Interviewer: The surface this nanobody covers is a patch of strands and adjoining loops on a DUF3019 domain-containing protein from Gammaproteobacteria.

The target is: MKNKYQFIFSIFLLSILQASIAAGQDHKGSITLSLKPKECVVFKEGDKCYASVKVKWSASESNAICLFRNPGGVKLECWSGVSDGRFSEDLVMEEPVDYYLANAGDSEILIKQTLTLSWVYEKSSRPEQTWRIF

The starting binder is: QVQLVESGGGSVQAGGSLRLSCAASGYISRISSMAWFRQAPGKGDERVAVILIPVGETNYADSVKGRFTISQDNAKNTVYLQMNSLKPEDTALYYCASITYDERGGIRYNWGQGTQVTVSS

In silico complex, binder last:
Amino acid sequence: MKNKYQFIFSIFLLSILQASIAAGQDHKGSITLSLKPKECVVFKEGDKCYASVKVKWSASESNAICLFRNPGGVKLECWSGVSDGRFSEDLVMEEPVDYYLANAGDSEILIKQTLTLSWVYEKSSRPEQTWRIF
Amino acid sequence: QVQLVESGGGSVQAGGSLRLSCAASGYISRISSMAWFRQAPGKGDERVAVILIPVGETNYADSVKGRFTISQDNAKNTVYLQMNSLKPEDTALYYCASITYDERGGIRYNWGQGTQVTVSS
């Protein structure tokens, strides 16, 4: 009987049932900072960019914090006794701008978001009027 | 959509002047800047002038500084290009462009069809 070869390779896959995901998301009192817009766009590199910037933050705890803008380390607004805040400004910028929150007491930086500066490279052709960016 | 319509092009002798207009219509509530570009025969596009809206700050290409002036009429959603001391080298198709932001922070770019400027010696 030529056709009875047995390949005996029993792989016992131990079904390692679940990784218990106790993986620490290390939440040092969660904090968020958002910018609207996140990008300022110019026609040509070197042009100044105007943005009407809205800043929002929220935190899991109420802290004494201040909002700053770089370059220049400009203090914009401070809060205490609250867990969220909003700020708005009109800005003319020549380079990327950082918004950051810091503790009021020790000036430890908690979170930063960058308003980027970018430009359109259109050479010899105009795009169709129907395109847009989301 | 923003629609941009240029006008004021034509023919002029060197040393003459023209004023171009760019009227914006449609979905215009969030225009952040407007610019004039030109395309000469056999050349790429050149950003000639830009104006930030509503603040009114301007910038120019070196080739036109001191001769061209961009300005705005926000009540009419129109920008102008005053072109003085025109040279044959200023001969081009001139077109305007806009950058807009929607309420969600999306970016839109719009271009007009252009208006021809011809400067004869």
């Amino acid at each position: 009987m030529k056709n009875k070869y047995q390949f005996i390779f029993s792989i016992f896959l131990l079904s390692i049932l679940q990784a218990s995901i106790a993986a620490g998301q290390d939440h040092k009192g969660s904090i968020t900072l958002s910018l609207k817009p996140k990008e300022c766009v110019v026609f040509k590199e070197g042009d100044k960019c105007y943005a009407s910037v809205k800043v929002k933050w929220s935190a899991s705890e109420s802290n004494a914090i201040c909002l700053f803008r770089n370059p220049g380390g400009v203090k914009l607004e401070c809060w205490s006794g609250v867990s969220d805040g909003r700020f708005s400004e009109d800005l003319v910028m020549e380079e990327p701008v950082d918004y950051y929150l810091a503790n009021a007491g020790d000036s430890e930086i908690l979170i930063k978001q960058t308003l980027t500066l970018s430009w359109v490279y259109e050479k010899s052709s105009r795009p169709e009027q129907t395109w847009r960016i989301f | 959509q923003v629609q941009l319509v240029e006008s004021g092009g034509g023919s002029v002798q060197a040393g003459g002047s023209l004023r171009l207009s760019c009227a914006a219509s449609g979905y215009i509530s969030r225009i952040s800047s407007m610019a004039w570009f030109r395309q000469a025969p056999g050349k790429g596009d050149e950003r000639v002038a830009v104006i930030l809206i509503p603040v009114g700050e301007t910038n120019y290409a070196d080739s036109v500084k001191g001769r061209f002036t961009i300005s705005q009429d926000n009540a009419k959603n129109t920008v102008y290009l005053q072109m003085n001391s025109l040279k044959p080298e200023d001969t081009a198709l001139y077109y305007c462009a806009s950058i807009t932001y929607d309420e969600r922070g999306g970016i839109r770019y719009n271009w007009g069809q252009g208006t021809q400027v011809t400067v004869s010696s």

How do they meet?

Designer: CDR2 lies against target Asp47, Lys48 and Tyr50, while CDR3 runs along target Lys36 to Phe43 and reaches target Val120. Binder Ala35, Phe37, Val50, Ala97 and Ile99 surround target Phe43. Numbering is sequential along each chain, not by an antibody scheme. Every structure and outcome here is computed, not measured.

Interviewer: After the swaps S33N, I53P, Y101R and R104I, does predicted binding go down?

Designer: No, it stays about level, so the start remains the incumbent, our best so far. Binder Arg101 still rests on target Pro37, but hydrogen-bonds to the target backbone at Glu39 instead of Val41. Binder Asn33 settles against target Phe43 as binder Val50 leaves it. Gains and losses may cancel.

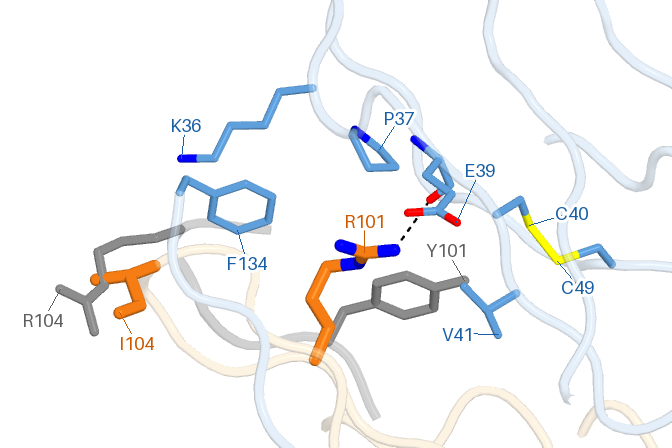
Y101R and R104I near target Lys36, Pro37, Glu39 and Val41, with old side chains gray, new ones orange and target residues blue. These views use one predicted model apiece and draw its polar contacts as dashes; the text goes by what most predictions agree on, which may be fewer bonds.

Interviewer: True or false: with R104D, the binder is expected to bind less well than the incumbent.

Designer: False; it is predicted to bind better, and becomes the incumbent. The pose shifts, though this CDR3 position only grazes target Lys36 before and after. Replacing a positive charge with a negative one near a lysine plausibly turns repulsion into attraction.

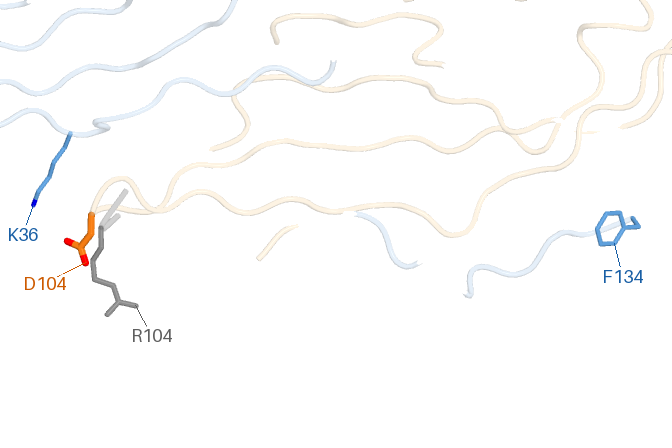
R104D with target Lys36 and Phe134.

Interviewer: Is complex formation favoured or disfavoured by Y109A?

Designer: Neither, in the prediction, so the incumbent stays. Binder Tyr109 lies against target Val41 and Val120, whereas alanine merely brushes target Trp131. The binder repositions and its Glu57 gains packing against target Lys48, perhaps compensating for the missing ring.

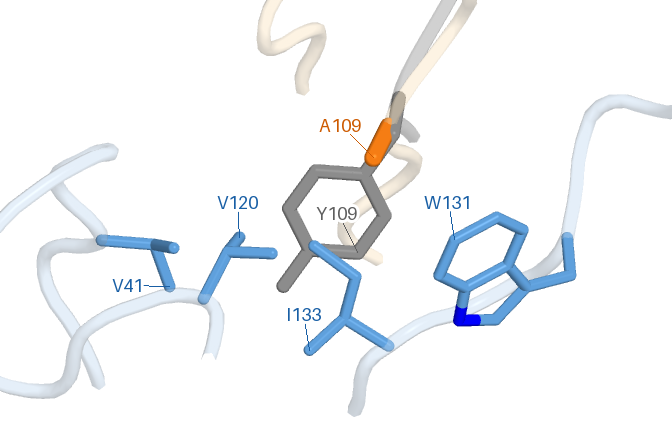
Y109A with target Val41, Val120 and Trp131.

Interviewer: Does binding drop with S33T, V50I, E57I and Y101W?

Designer: Yes, predicted binding drops sharply. The mutant has no reliable pose, so its contacts are unknown. It gives up the Glu57 charge that pairs with target Lys48 and enlarges side chains facing target Phe43 and Pro37, but I can't single out a cause.

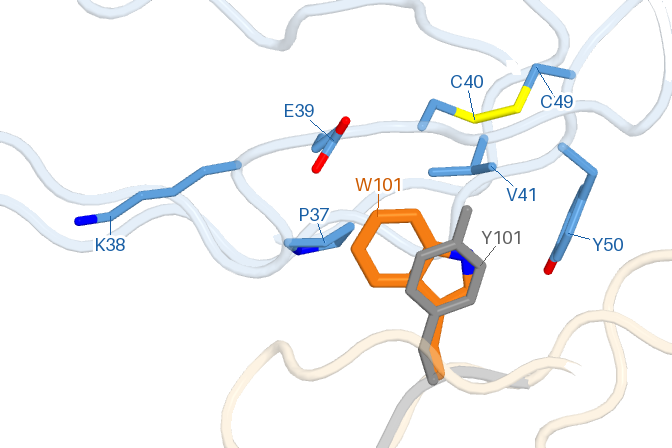
Y101W, laid onto the incumbent's pose, with target Pro37 and Val41.

Interviewer: True or false: Y101F alone weakens predicted binding.

Designer: True, it is modelled to bind less well. Binder Tyr101 sits on target Pro37 and hydrogen-bonds to the backbone of target Val41. Phenylalanine loses both contacts and only skims target Tyr50. Since the two differ by just a hydroxyl, that bond probably holds the ring in place.

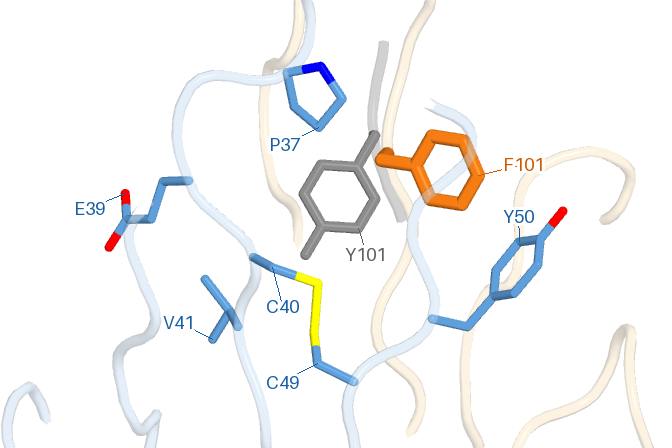
Y101F with target Pro37, Val41 and Tyr50.

Interviewer: Does L52Y favour or disfavour the complex?

Designer: It strongly disfavours it, by prediction. In CDR2, tyrosine keeps leucine's packing against target Lys48 and Tyr50, even adding a hydrogen bond to that lysine's backbone. But the pose moves, breaking the salt bridges from binder Glu57 to target Lys48 and binder Asp45 to target Arg126. Accommodating the ring seems to cost more than the bond repays.

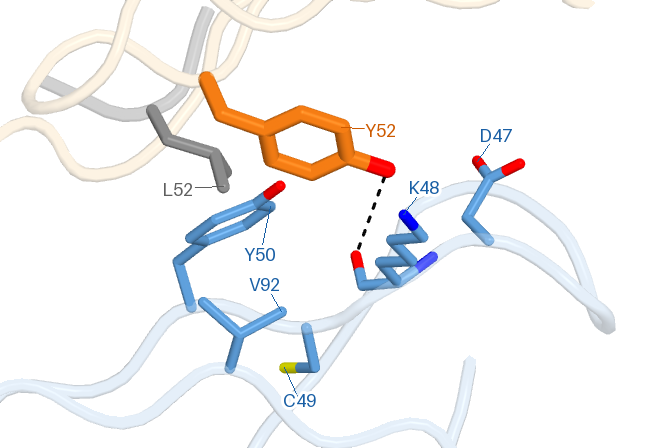
L52Y with target Lys48 and Tyr50.

Interviewer: After S32N, L52A, P54N and G105P, does binding fall?

Designer: Yes, computed binding falls a long way. Binder Ala52 loses leucine's hold on target Lys48 and hardly reaches target Tyr50, though binder Asn54 still meets that ring. The binder shifts, and its Asp45 salt bridge goes again. Lost hydrophobic cover may contribute, but the swaps aren't separated.

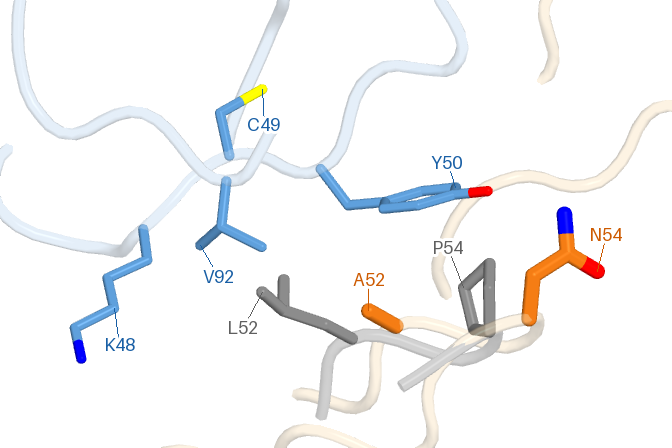
L52A and P54N with target Lys48 and Tyr50.

Interviewer: True or false: with G105Y, the mutant no longer matches the incumbent.

Designer: True, its predicted binding is far weaker. Binder Gly105 lightly touches target Pro37; tyrosine instead leans on target Trp131 in an altered pose. The binder loses its Tyr101 hydrogen bond, its Asp45 salt bridge and its Ile107 contact with target Glu39. Glycine's smallness or flexibility may let CDR3 seat properly.

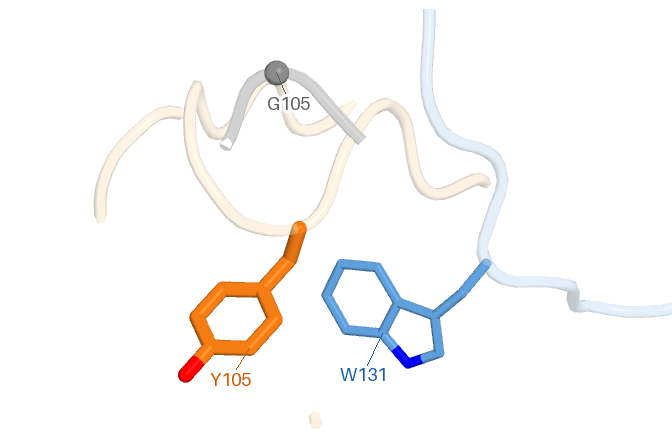
G105Y with target Trp131, the old binder laid onto the new pose.

Interviewer: Is association favoured or disfavoured by V50I?

Designer: Disfavoured, in the model. Binder Val50 touches target Phe43; isoleucine keeps that contact and also meets target Asp47. An extra methyl group beside a carboxylate may crowd it or shield it from water. The incumbent still carries only R104D.

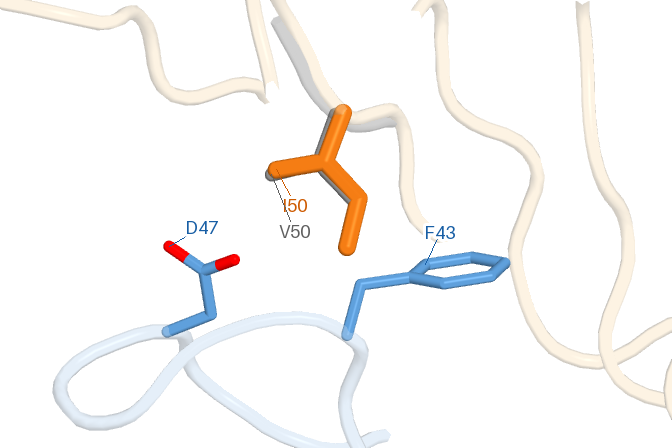
V50I with target Phe43 and Asp47.

Interviewer: Does binding go down with I107P?

Designer: No, predicted binding goes up instead, and the swap joins R104D in the incumbent. Proline lies against target Glu39 and Val41 just as isoleucine does, so contacts don't explain the gain. Its ring restricts the backbone, which might hold CDR3 closer to its bound shape.

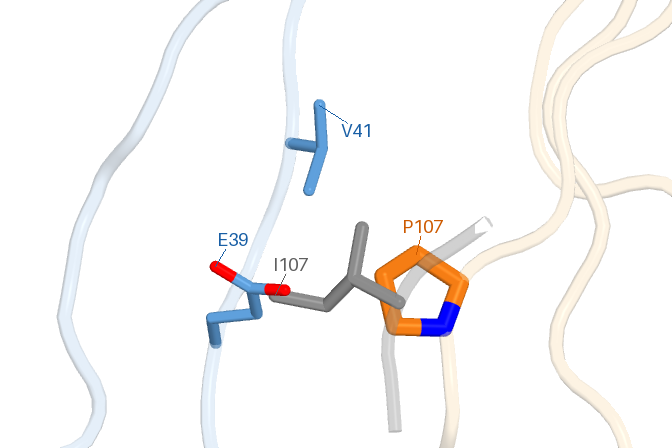
I107P with target Glu39 and Val41.

Interviewer: True or false: S32T leaves the binder weaker than the incumbent.

Designer: False; it is expected to bind about as well, and isn't kept. Threonine's added methyl turns a glancing CDR1 contact with target Tyr50 into packing, apparently too little to matter alone.

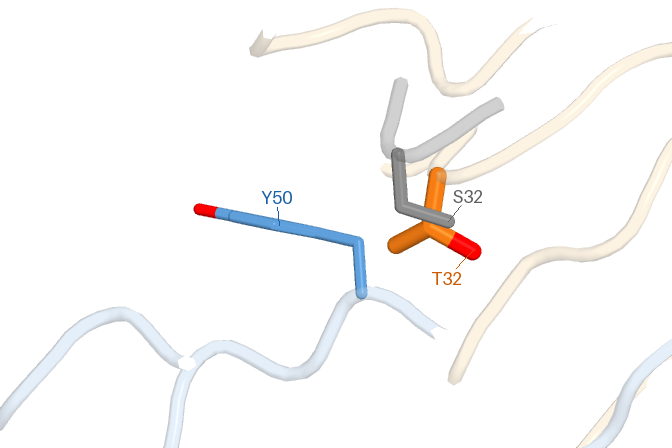
S32T with target Tyr50.

Interviewer: Do S32A, Y101S, G105D and P107M together favour or disfavour the complex?

Designer: They are predicted to disfavour it. Binder Ser101 loses tyrosine's contacts with target Pro37 and Val41, and binder Met107 trades target Glu39 for Cys40 as the pose changes. That fits the earlier cost of losing the hydrogen bond at 101, although any of these swaps could contribute.

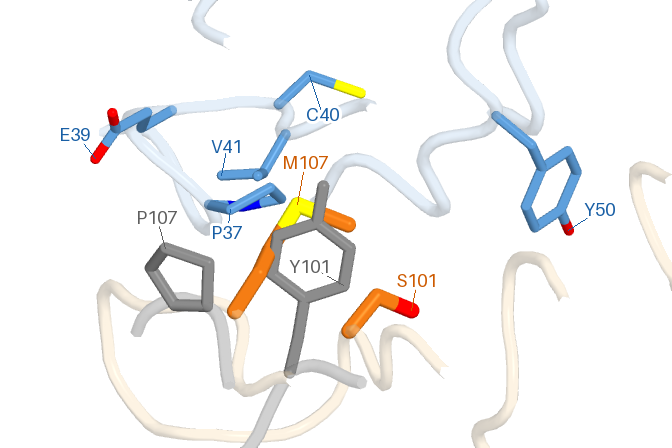
P107M and Y101S with target Pro37, Glu39, Cys40 and Val41.

Interviewer: With M34A, A35F, L52F and G105L, does binding decline?

Designer: Yes, predicted binding declines steeply. No trustworthy pose emerges, so I can only suspect crowding. Bulky rings replace binder Ala35, against target Phe43, and binder Leu52, against target Lys48 and Tyr50, while CDR3 loses Gly105.

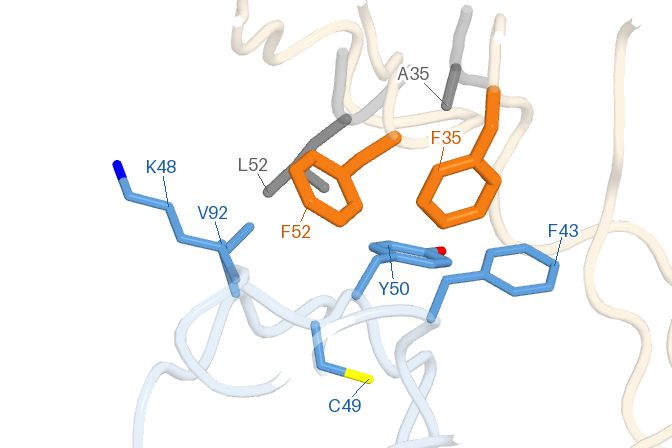
L52F and A35F with target Phe43, Lys48 and Tyr50.

Interviewer: True or false: M34I costs the binder some affinity.

Designer: False; computed affinity is about the same, and the incumbent stands. Either side chain leaves this CDR1 position scarcely touching target Phe43, so there seems little to gain or lose.

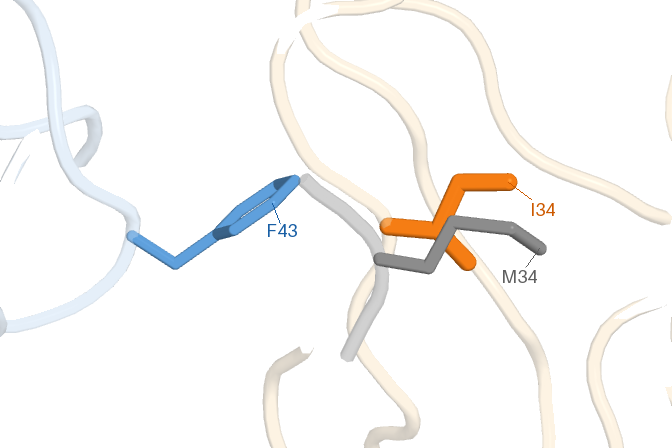
M34I with target Phe43.

Interviewer: Is complex formation helped or hindered by E103D?

Designer: Neither; it is predicted to be essentially unaffected, and glutamate stays. The backbone of binder Glu103 hydrogen-bonds to target Lys36, whereas aspartate makes only faint contact. That bond appears dispensable, perhaps because water can replace it.

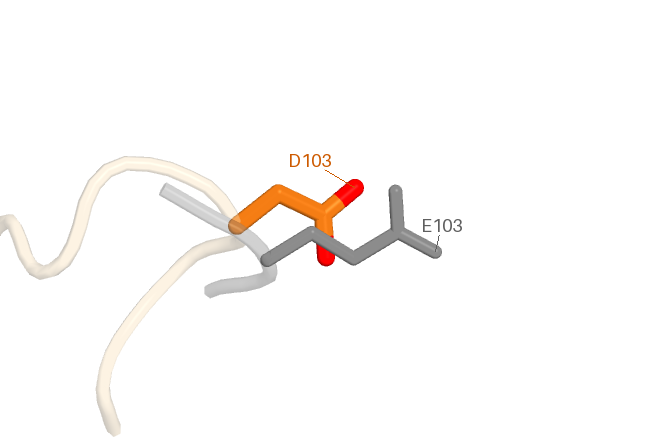
E103D, with no target residue close enough to draw.

Interviewer: After I28T, S32T, V55I and Y109I, does binding go down?

Designer: No, modelled binding rises, and this mutant becomes the incumbent. Binder Thr32 now presses on target Tyr50, binder Ile55 keeps valine's contact there, and binder Thr28 stays off the interface. Binder Ile109 retains target Val120 but releases Val41. In the adjusted pose, binder Asp104 forms a salt bridge with target Lys36. That may help, but no single swap earns the credit.

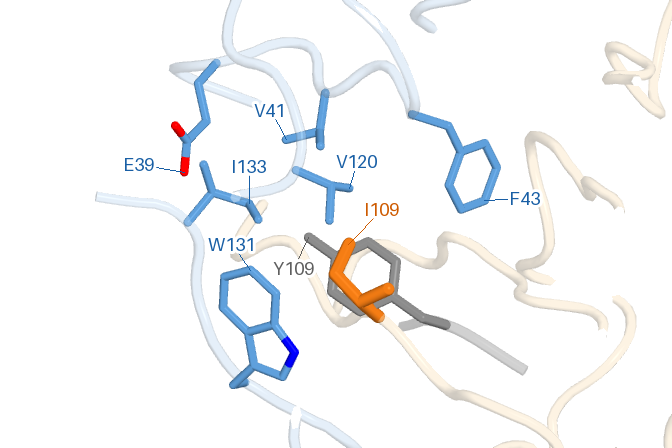
Y109I with target Val41 and Val120.

Interviewer: True or false: with A35Y, E57N, P107W and I109R, the mutant falls short of the incumbent.

Designer: True, it is predicted to bind less well. Binder Tyr35 adds hydrogen bonds to target Phe43 and Asp47, binder Trp107 to target Glu39, and binder Arg109 to the backbone of target Val120. Yet the pose shifts, the salt bridge to target Lys48 disappears, and binder Val50 and Ile99 lose target Phe43 and Val42 respectively. The new bonds apparently don't cover those losses.

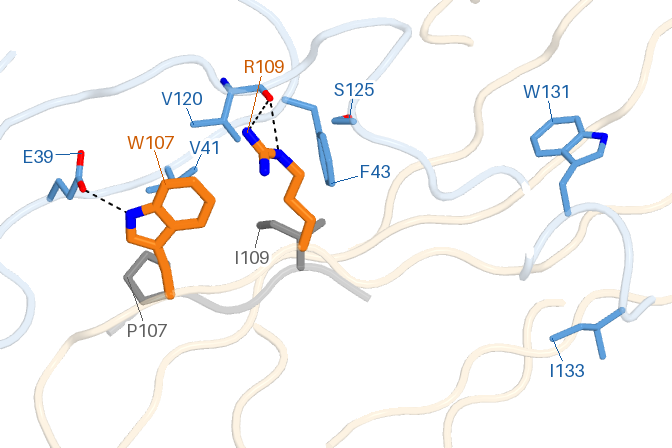
I109R and P107W with target Glu39, Val41, Phe43 and Val120.

Interviewer: Which design comes out best overall?

Designer: The one carrying I28T, S32T, V55I, R104D, I107P and Y109I. It is predicted to bind far better than the start, with a confidently modelled interface.

Its sequence is: QVQLVESGGGSVQAGGSLRLSCAASGYTSRITSMAWFRQAPGKGDERVAVILIPIGETNYADSVKGRFTISQDNAKNTVYLQMNSLKPEDTALYYCASITYDEDGGPRINWGQGTQVTVSS

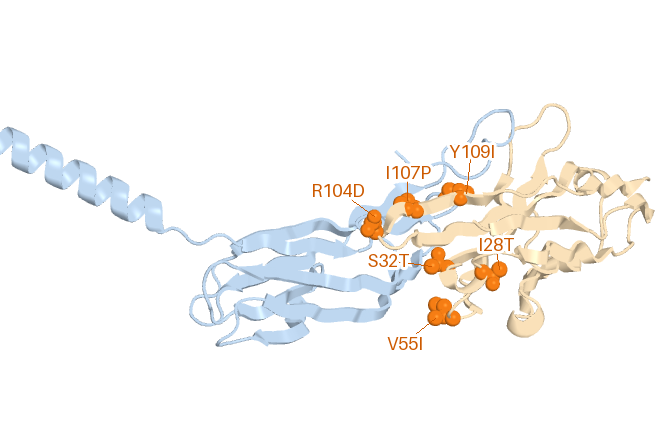
The whole final complex, with the target pale blue, the binder pale orange and side chains that differ from the start as orange spheres.

Interviewer: What does this target want from a binder?

Designer: The predictions favour a snug hydrophobic pocket for target Phe43, built from binder Ala35, Phe37, Val50, Ala97 and Ile99. Target Tyr50 suits modest, mostly nonpolar neighbours: binder Thr32, Leu52, Pro54 and Ile55. Around these they favour complementary charges, pairing binder Glu57 with target Lys48, binder Arg47 with target Asp47, and binder Asp104 with target Lys36.

In CDR3, they favour a side chain at 101 that reaches target Pro37 and donates a hydrogen bond to the nearby backbone, along with glycine at 105 and proline at 107. Position 109 tolerates losing its ring. They argue against enlarging binder positions 50, 52 and 105, and against adding contacts at the expense of established salt bridges and packing.